The target is a C-type lectin domain-containing protein from oysters (Ostreidae).

Target sequence: MQKILFLSLVYICQALAVCPQGFIEHEGSCYHVIRIQATWAEGRMYCHAYGSKFVGIETQKENTFLVNYLKSIDKQTVKINSFHLDQFHSARFWIGGNDIAQTGTYIWEGTQLPLNAGYTNYYQGSPDNGGDDLEEHCMEMSDRYNYEWNDNECKSKFYPICEMSGEDAEIIG

Starting minibinder: VSLDDDFEDERMLEALRAEVERALYRFSNDGPPNSPESREKREDFRRAFRRFEEFIAERQRAAQ

Modelled complex:
Amino acid sequence: MQKILFLSLVYICQALAVCPQGFIEHEGSCYHVIRIQATWAEGRMYCHAYGSKFVGIETQKENTFLVNYLKSIDKQTVKINSFHLDQFHSARFWIGGNDIAQTGTYIWEGTQLPLNAGYTNYYQGSPDNGGDDLEEHCMEMSDRYNYEWNDNECKSKFYPICEMSGEDAEIIG
Amino acid sequence: VSLDDDFEDERMLEALRAEVERALYRFSNDGPPNSPESREKREDFRRAFRRFEEFIAERQRAAQ
């Protein structure tokens, strides 16, 4: 009885990878990278259509996990890319950080909370909104910037990262 | 391995991606967001996306 209940709790937490198919669990959240390059606005809709939201990166632990995961999946897509022009070798990823509603005021799309209220990992000199043009309102990660956060034009097509809580995934799924 | 096999894989990937994009477009441009039709279109999107993801996973396994 005790061993069965303990094992059930442990396996429920790991099979709580309660995350839907294609999502990976980390510390009570589920993450999924959409393998279709999309504008930031389309990426938000991809995430919402899953019942999830754009990823918000609120701790160093979460950032470290995502960076390692992105590096691993970038390697895993090489075969398909070889058929279709090697674009996945330098994959770029949309995250939920943006200042679309008010230039200079960055929020996480999923929580609507300020980026600067906690952990940040900006690439040197970012965000700069594309300099004087003020055209860069959306946050991305890529190996180009050592997976630090860089603002870019929201109409660029990158791979969106979605997040949901494990509890919400259980309700939806 | 023939060029026809490579072209068929490319065409299939393009077709699956297009289905996903159409399904998302219909979901995003249809009526009230919580209607039964909106939920049905979200399910259509999930099915289309699953087929796309399964194709990629299959090709990745075949490449190992």

All structures and binding effects described here, however plausible, are computed rather than measured.

The first trial makes the changes R42T/F45V in the binder's second helix, where R42 rests against target A49 and F45 lies across target Y46, A49 and Y50. The modelled interface deteriorates, and the starting design remains the current lead. The variant cannot be placed reliably on the target. Losing the broad phenyl ring is a plausible cause, though neither change is tested alone.

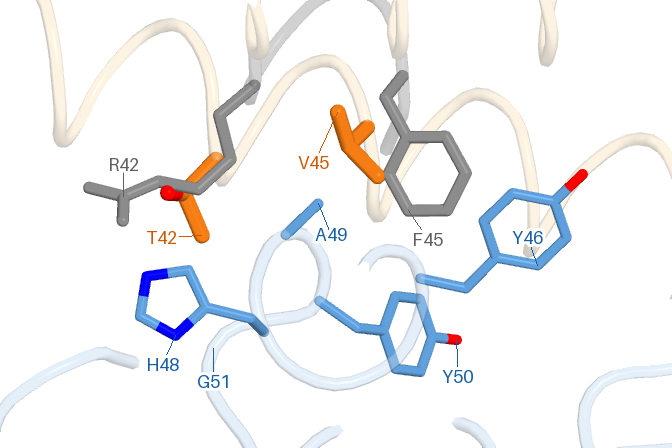
R42T/F45V near target Y46, H48, A49 and Y50, with old side chains in gray, new ones in orange and target residues in blue. Dashes in these pictures mark polar contacts in a single prediction; the text counts only contacts that most of the models share.

Next, D6K reverses a charge early in the first helix, where the aspartate only grazes target F83. The change is predicted to be harmless but is not kept. The lysine makes no lasting contact, suggesting that charge matters little at this edge.

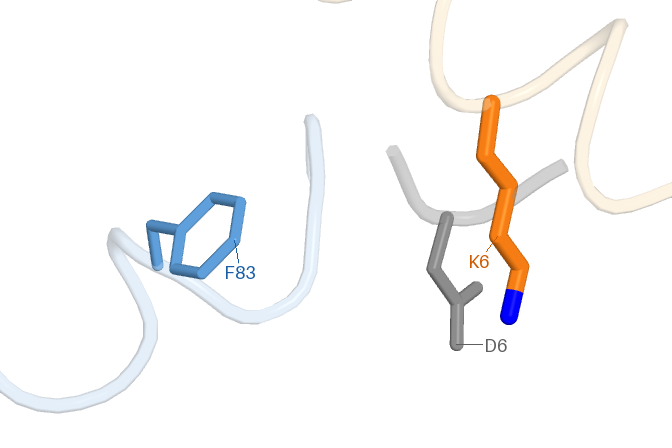
D6K beside target F83.

D9E/F45Y/E53D adds a hydroxyl to the ring covering target Y46, A49 and Y50. It also alters binder D9, which brushes target F83, and binder E53, which brushes target H32 and R35. Predicted affinity is much lower. No dependable binding geometry emerges. The hydroxyl may be hard to bury, but the altered acidic residues could also contribute.

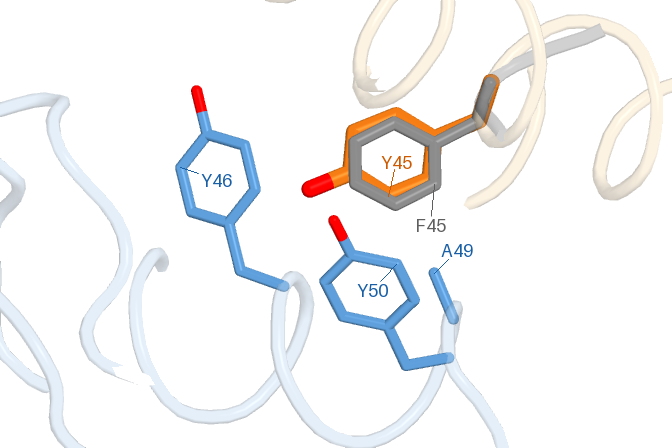
F45Y, with the variant laid onto the earlier design's pose, near target Y46, A49 and Y50.

F49M replaces a second-helix ring that contacts target H32, I34 and Y50. The modelled interface improves greatly, and this becomes the current lead. The methionine keeps target I34 and Y50 and trades H32 for Y46. Elsewhere, binder R42 gains a hydrogen bond to the backbone of target H48, and binder Q60 reaches target V78. A flexible, unbranched hydrophobic chain probably fits beside the two tyrosines better than a rigid ring does.

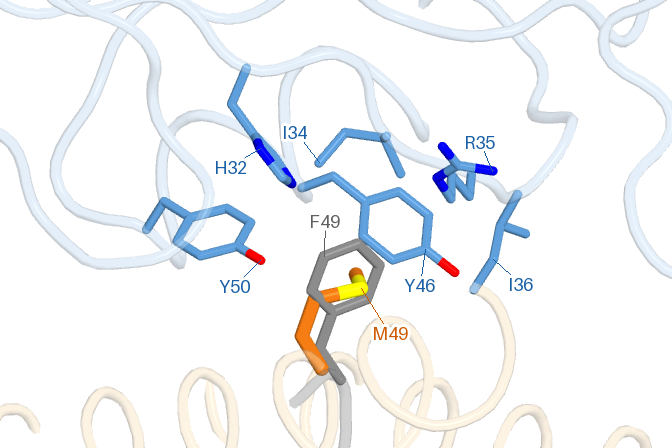
F49M among target H32, I34, Y46 and Y50.

E10A/R46L removes two charges. Binder E10 skims target F83, while binder R46 contacts target Y50 and I172 and hydrogen-bonds to that tyrosine's backbone. The pair is computed to be favorable and joins F49M in the current lead. A10 has no persistent contact, and L46 stays against target Y50. Binder S28 now meets target M45, and binder R42 exchanges its backbone hydrogen bond at target H48 for one at Y50. Leucine may suit the tyrosine's nonpolar surface, though the gain cannot be assigned to either change alone.

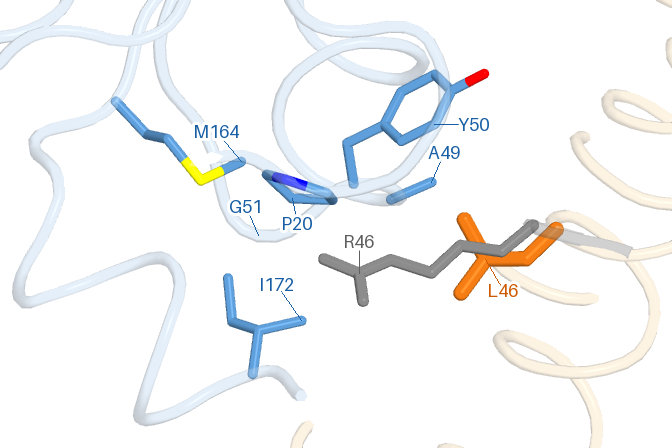
R46L near target A49, Y50, G51 and I172.

In L24K/I56Q/R59F, the first-helix leucine sits on target M45 and Y46, the second-helix isoleucine leans on target R35, and the arginine grazes target F83. This variant is expected to be a much weaker binder. Its placement is uncertain. Likely liabilities are a lysine charge on a hydrophobic patch and the loss of nonpolar bulk at binder position 56.

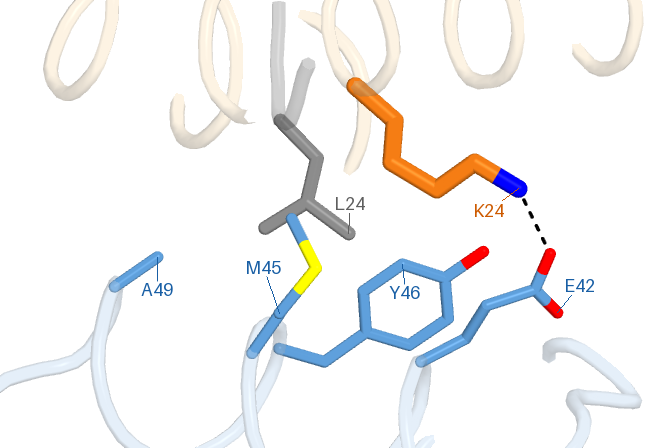
L24K near target E42, M45, Y46 and A49.

E54Q neutralizes a second-helix residue in marginal contact with target Q21. Predicted affinity is essentially unchanged, so the current lead stands. The glutamine makes the same faint contact, which suggests that the charge contributes little.

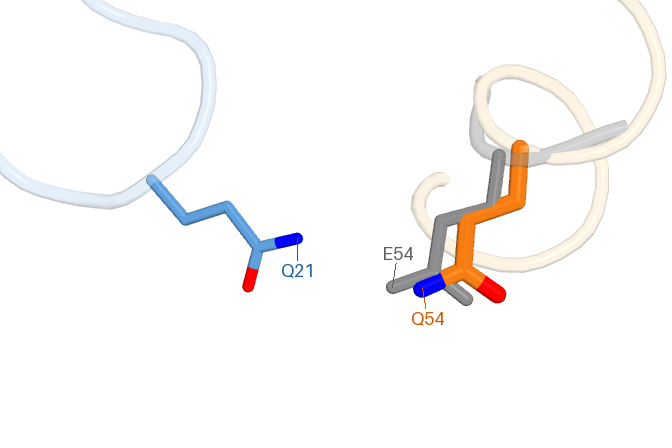
E54Q beside target Q21.

The next trial, F27I/R59Y, changes a first-helix ring resting on target A49 and the arginine at the fringe of target F83. The modelled interface holds level, and the pair is not carried forward. I27 still reaches target A49, while Y59 finds no regular partner. Binder Y25 gains contact with target E42 and M45, including a hydrogen bond to E42, as binder S28 loses M45. An aromatic ring therefore seems dispensable at position 27.

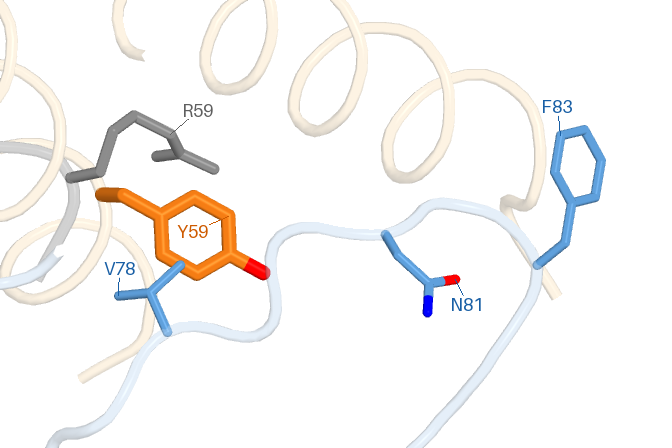
R59Y near target V78, N81 and F83.

F45E puts a carboxylate in place of the ring spanning target Y46, A49 and Y50. It is computed to be strongly unfavorable. The glutamate retains only a glancing contact with target A49. Binder R42 loses its hydrogen bond to target Y50, and binder S28 and F52 lose target M45 and R35, respectively. New contacts from binder M49 and E53 to target I34 through I36 do not compensate. This single change argues that the patch needs a large nonpolar partner.

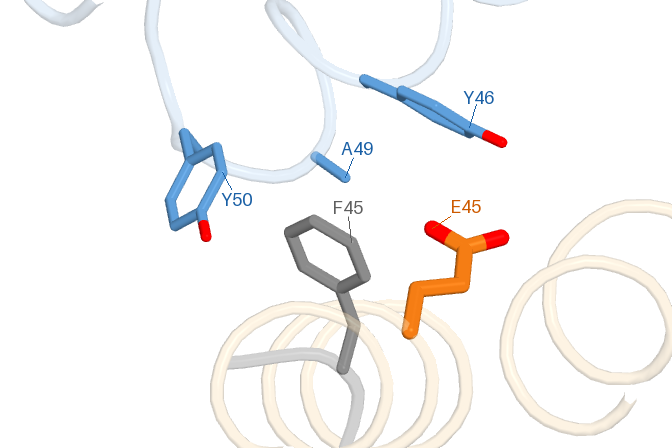
F45E facing target Y46, A49 and Y50.

R17W exchanges a first-helix arginine lying against target I36 for tryptophan. Predicted affinity is far lower. The variant has no well-defined docking arrangement, so contacts cannot explain the result. Possibly the site accepts a slender, flexible chain with a charged tip but not a wide indole.

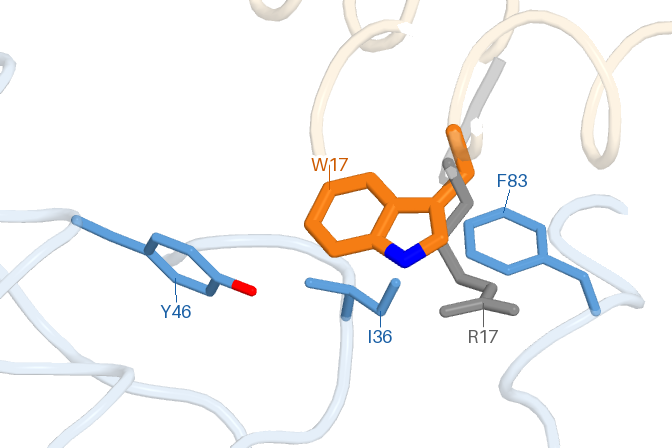
R17W near target I36, Y46 and F83.

V20F/R42V alters both helices. Binder V20 nestles against target I36 and Y46, while binder R42 touches target A49 and hydrogen-bonds to the backbone of A49 and Y50. The combination is predicted to be very harmful. No trustworthy complex results. Phenylalanine may overfill the valine's space, and a valine side chain at position 42 cannot donate hydrogen bonds; either could be responsible.

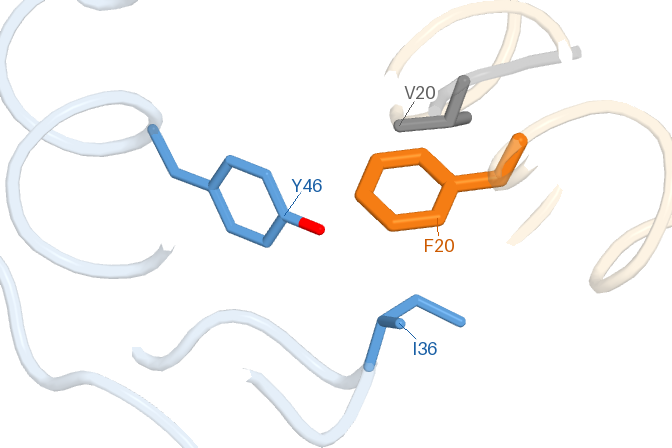
V20F beside target I36 and Y46.

L24S/Q60N/A63I shortens the leucine on target M45 and Y46 and changes two residues late in the second helix: Q60, which skims target R35, T77 and I80, and A63, which has no regular partner. The modelled interface deteriorates sharply. S24 touches and hydrogen-bonds to target Y46 but gives up M45, while N60 and, faintly, I63 meet target I80. Binder V20 loses target Y46, and binder F45 and R42 lose interactions with target Y50, despite some gains nearby. A hydrogen bond is probably a poor substitute for leucine's hydrophobic coverage.

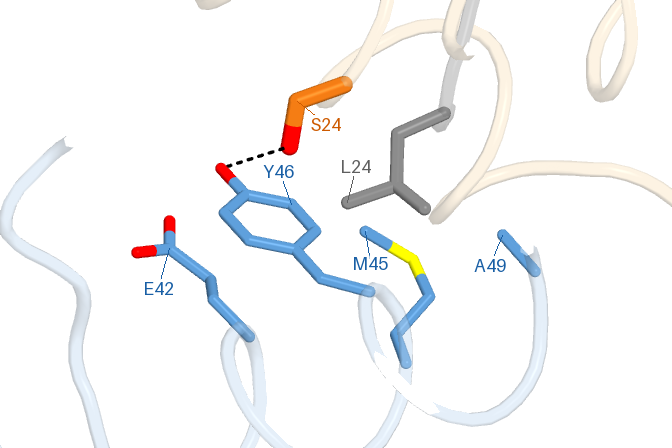
L24S near target E42, M45, Y46 and A49.

With E21P/F52L, the changes fall on a first-helix glutamate lightly touching target I36 and Y46 and a second-helix ring covering target R35 and I36. A much weaker binder is expected. L52 keeps only target I36, and P21 just grazes target Y46. Binder Q60 gains a hydrogen bond to the backbone of target Q76, while binder S28 loses target M45. Proline may distort the helix, and leucine covers less surface, but their effects cannot be separated.

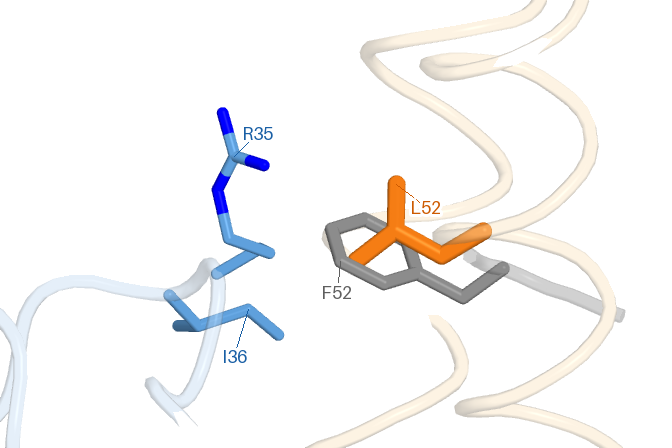
F52L beside target R35 and I36.

R50K/E53H/Q60L stays within the second helix. Binder R50 contacts target Q21, binder E53 hydrogen-bonds to target H32, and binder Q60 brushes target R35, T77 and I80. The set is computed to be highly unfavorable. Yet K50 and H53 preserve those interactions, L60 meets target Q76, and the only loss elsewhere is between binder S28 and target M45. The contacts do not account for so large a drop.

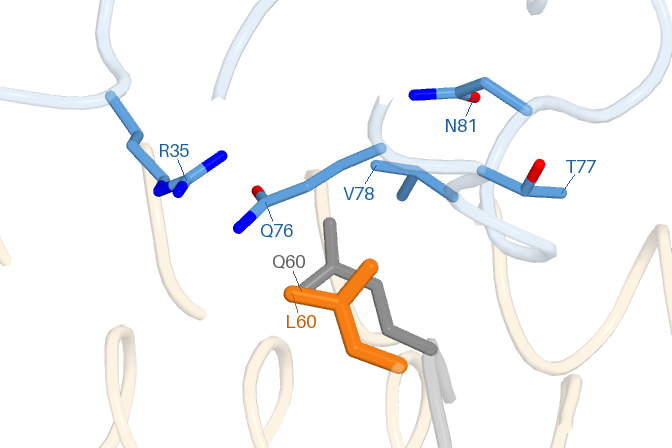
Q60L near target R35, Q76, T77 and V78.

D6K/R17K/P32D changes the arginine on target I36 and two residues without lasting contacts, D6 in the first helix and P32 in the loop. Predicted affinity is higher, and all three changes enter the current lead. K17 keeps target I36, K6 grazes target F83, and D32 stays free. Binder Y25 gains target M45 and a hydrogen-bonded contact with target E42, while binder M49 loses target Y46. Lysine plausibly preserves arginine's slim fit, but the source of the gain is unclear: D6K alone is neutral in the starting design, and the same Y25 contacts bring no net benefit with F27I/R59Y.

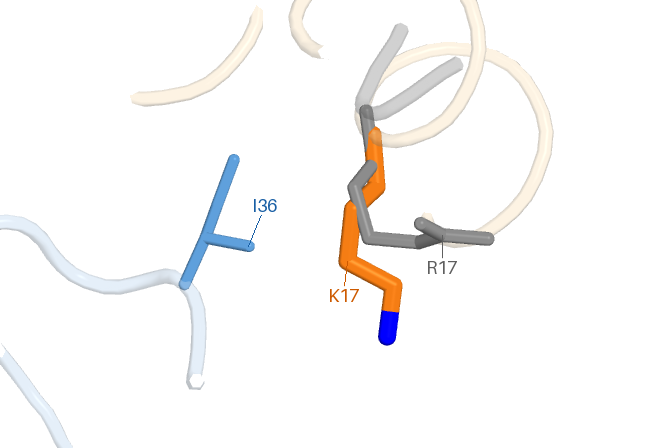
R17K beside target I36.

F27W/F45S enlarges the ring on target A49 and removes the one across target Y46, A49 and Y50. The modelled interface deteriorates severely, and the current lead stands. W27 spreads over target M45, H48 and A49, but S45 makes no sustained contact. Binder Y25 loses its partners, although binder R42 and M49 gain some. Given the result for F45E, the missing phenyl ring is the likeliest cause.

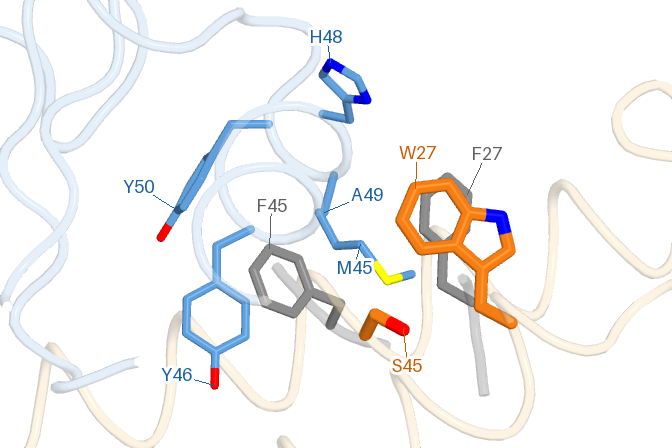
F27W/F45S near target M45, Y46, H48, A49 and Y50.

The best design overall carries D6K/E10A/R17K/P32D/R46L/F49M. Its interface is modelled with confidence, and it is expected to be a much stronger binder than the starting design.

Final sequence: VSLDDKFEDARMLEALKAEVERALYRFSNDGDPNSPESREKREDFLRAMRRFEEFIAERQRAAQ

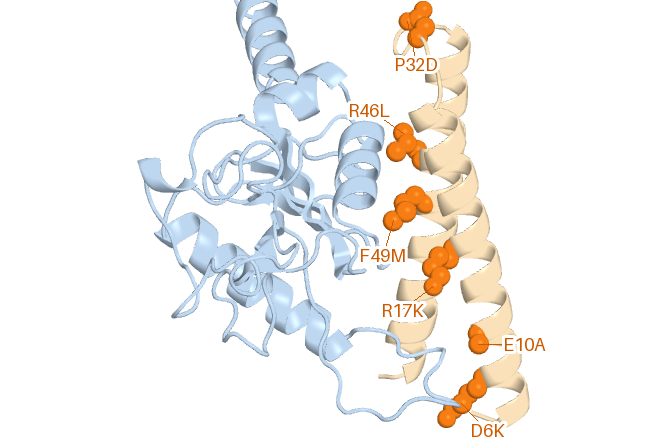
The final complex, with the target in pale blue, the binder in pale orange and side chains that differ from the start as orange spheres.

The predictions favor a binder that covers target M45, Y46, A49 and Y50, and the neighboring strand at I34 and I36, with well-fitted nonpolar side chains. The clearest preferences are phenylalanine at binder position 45, where every variant with a replacement fares worse, and methionine over phenylalanine at 49. Position 17, against target I36, accepts slender lysine or arginine but not tryptophan.

Evidence from combined changes is less direct, but supports small V20, hydrophobic L24 and L46, and aromatic F52 on the binder, with either phenylalanine or isoleucine at 27. Around this core, the best model has hydrogen bonds from binder R42 to the backbone of target A49 and Y50, from binder E53 to target H32, and from binder Y25 to target E42. Binder positions 6 and 54 tolerate changes in charge. The predictions discourage charged or small polar residues at 24 and 45, bulky rings at 17 and 20, and probably proline within the first helix. Extra contacts at the rim are not predicted to make up for losses in the hydrophobic center.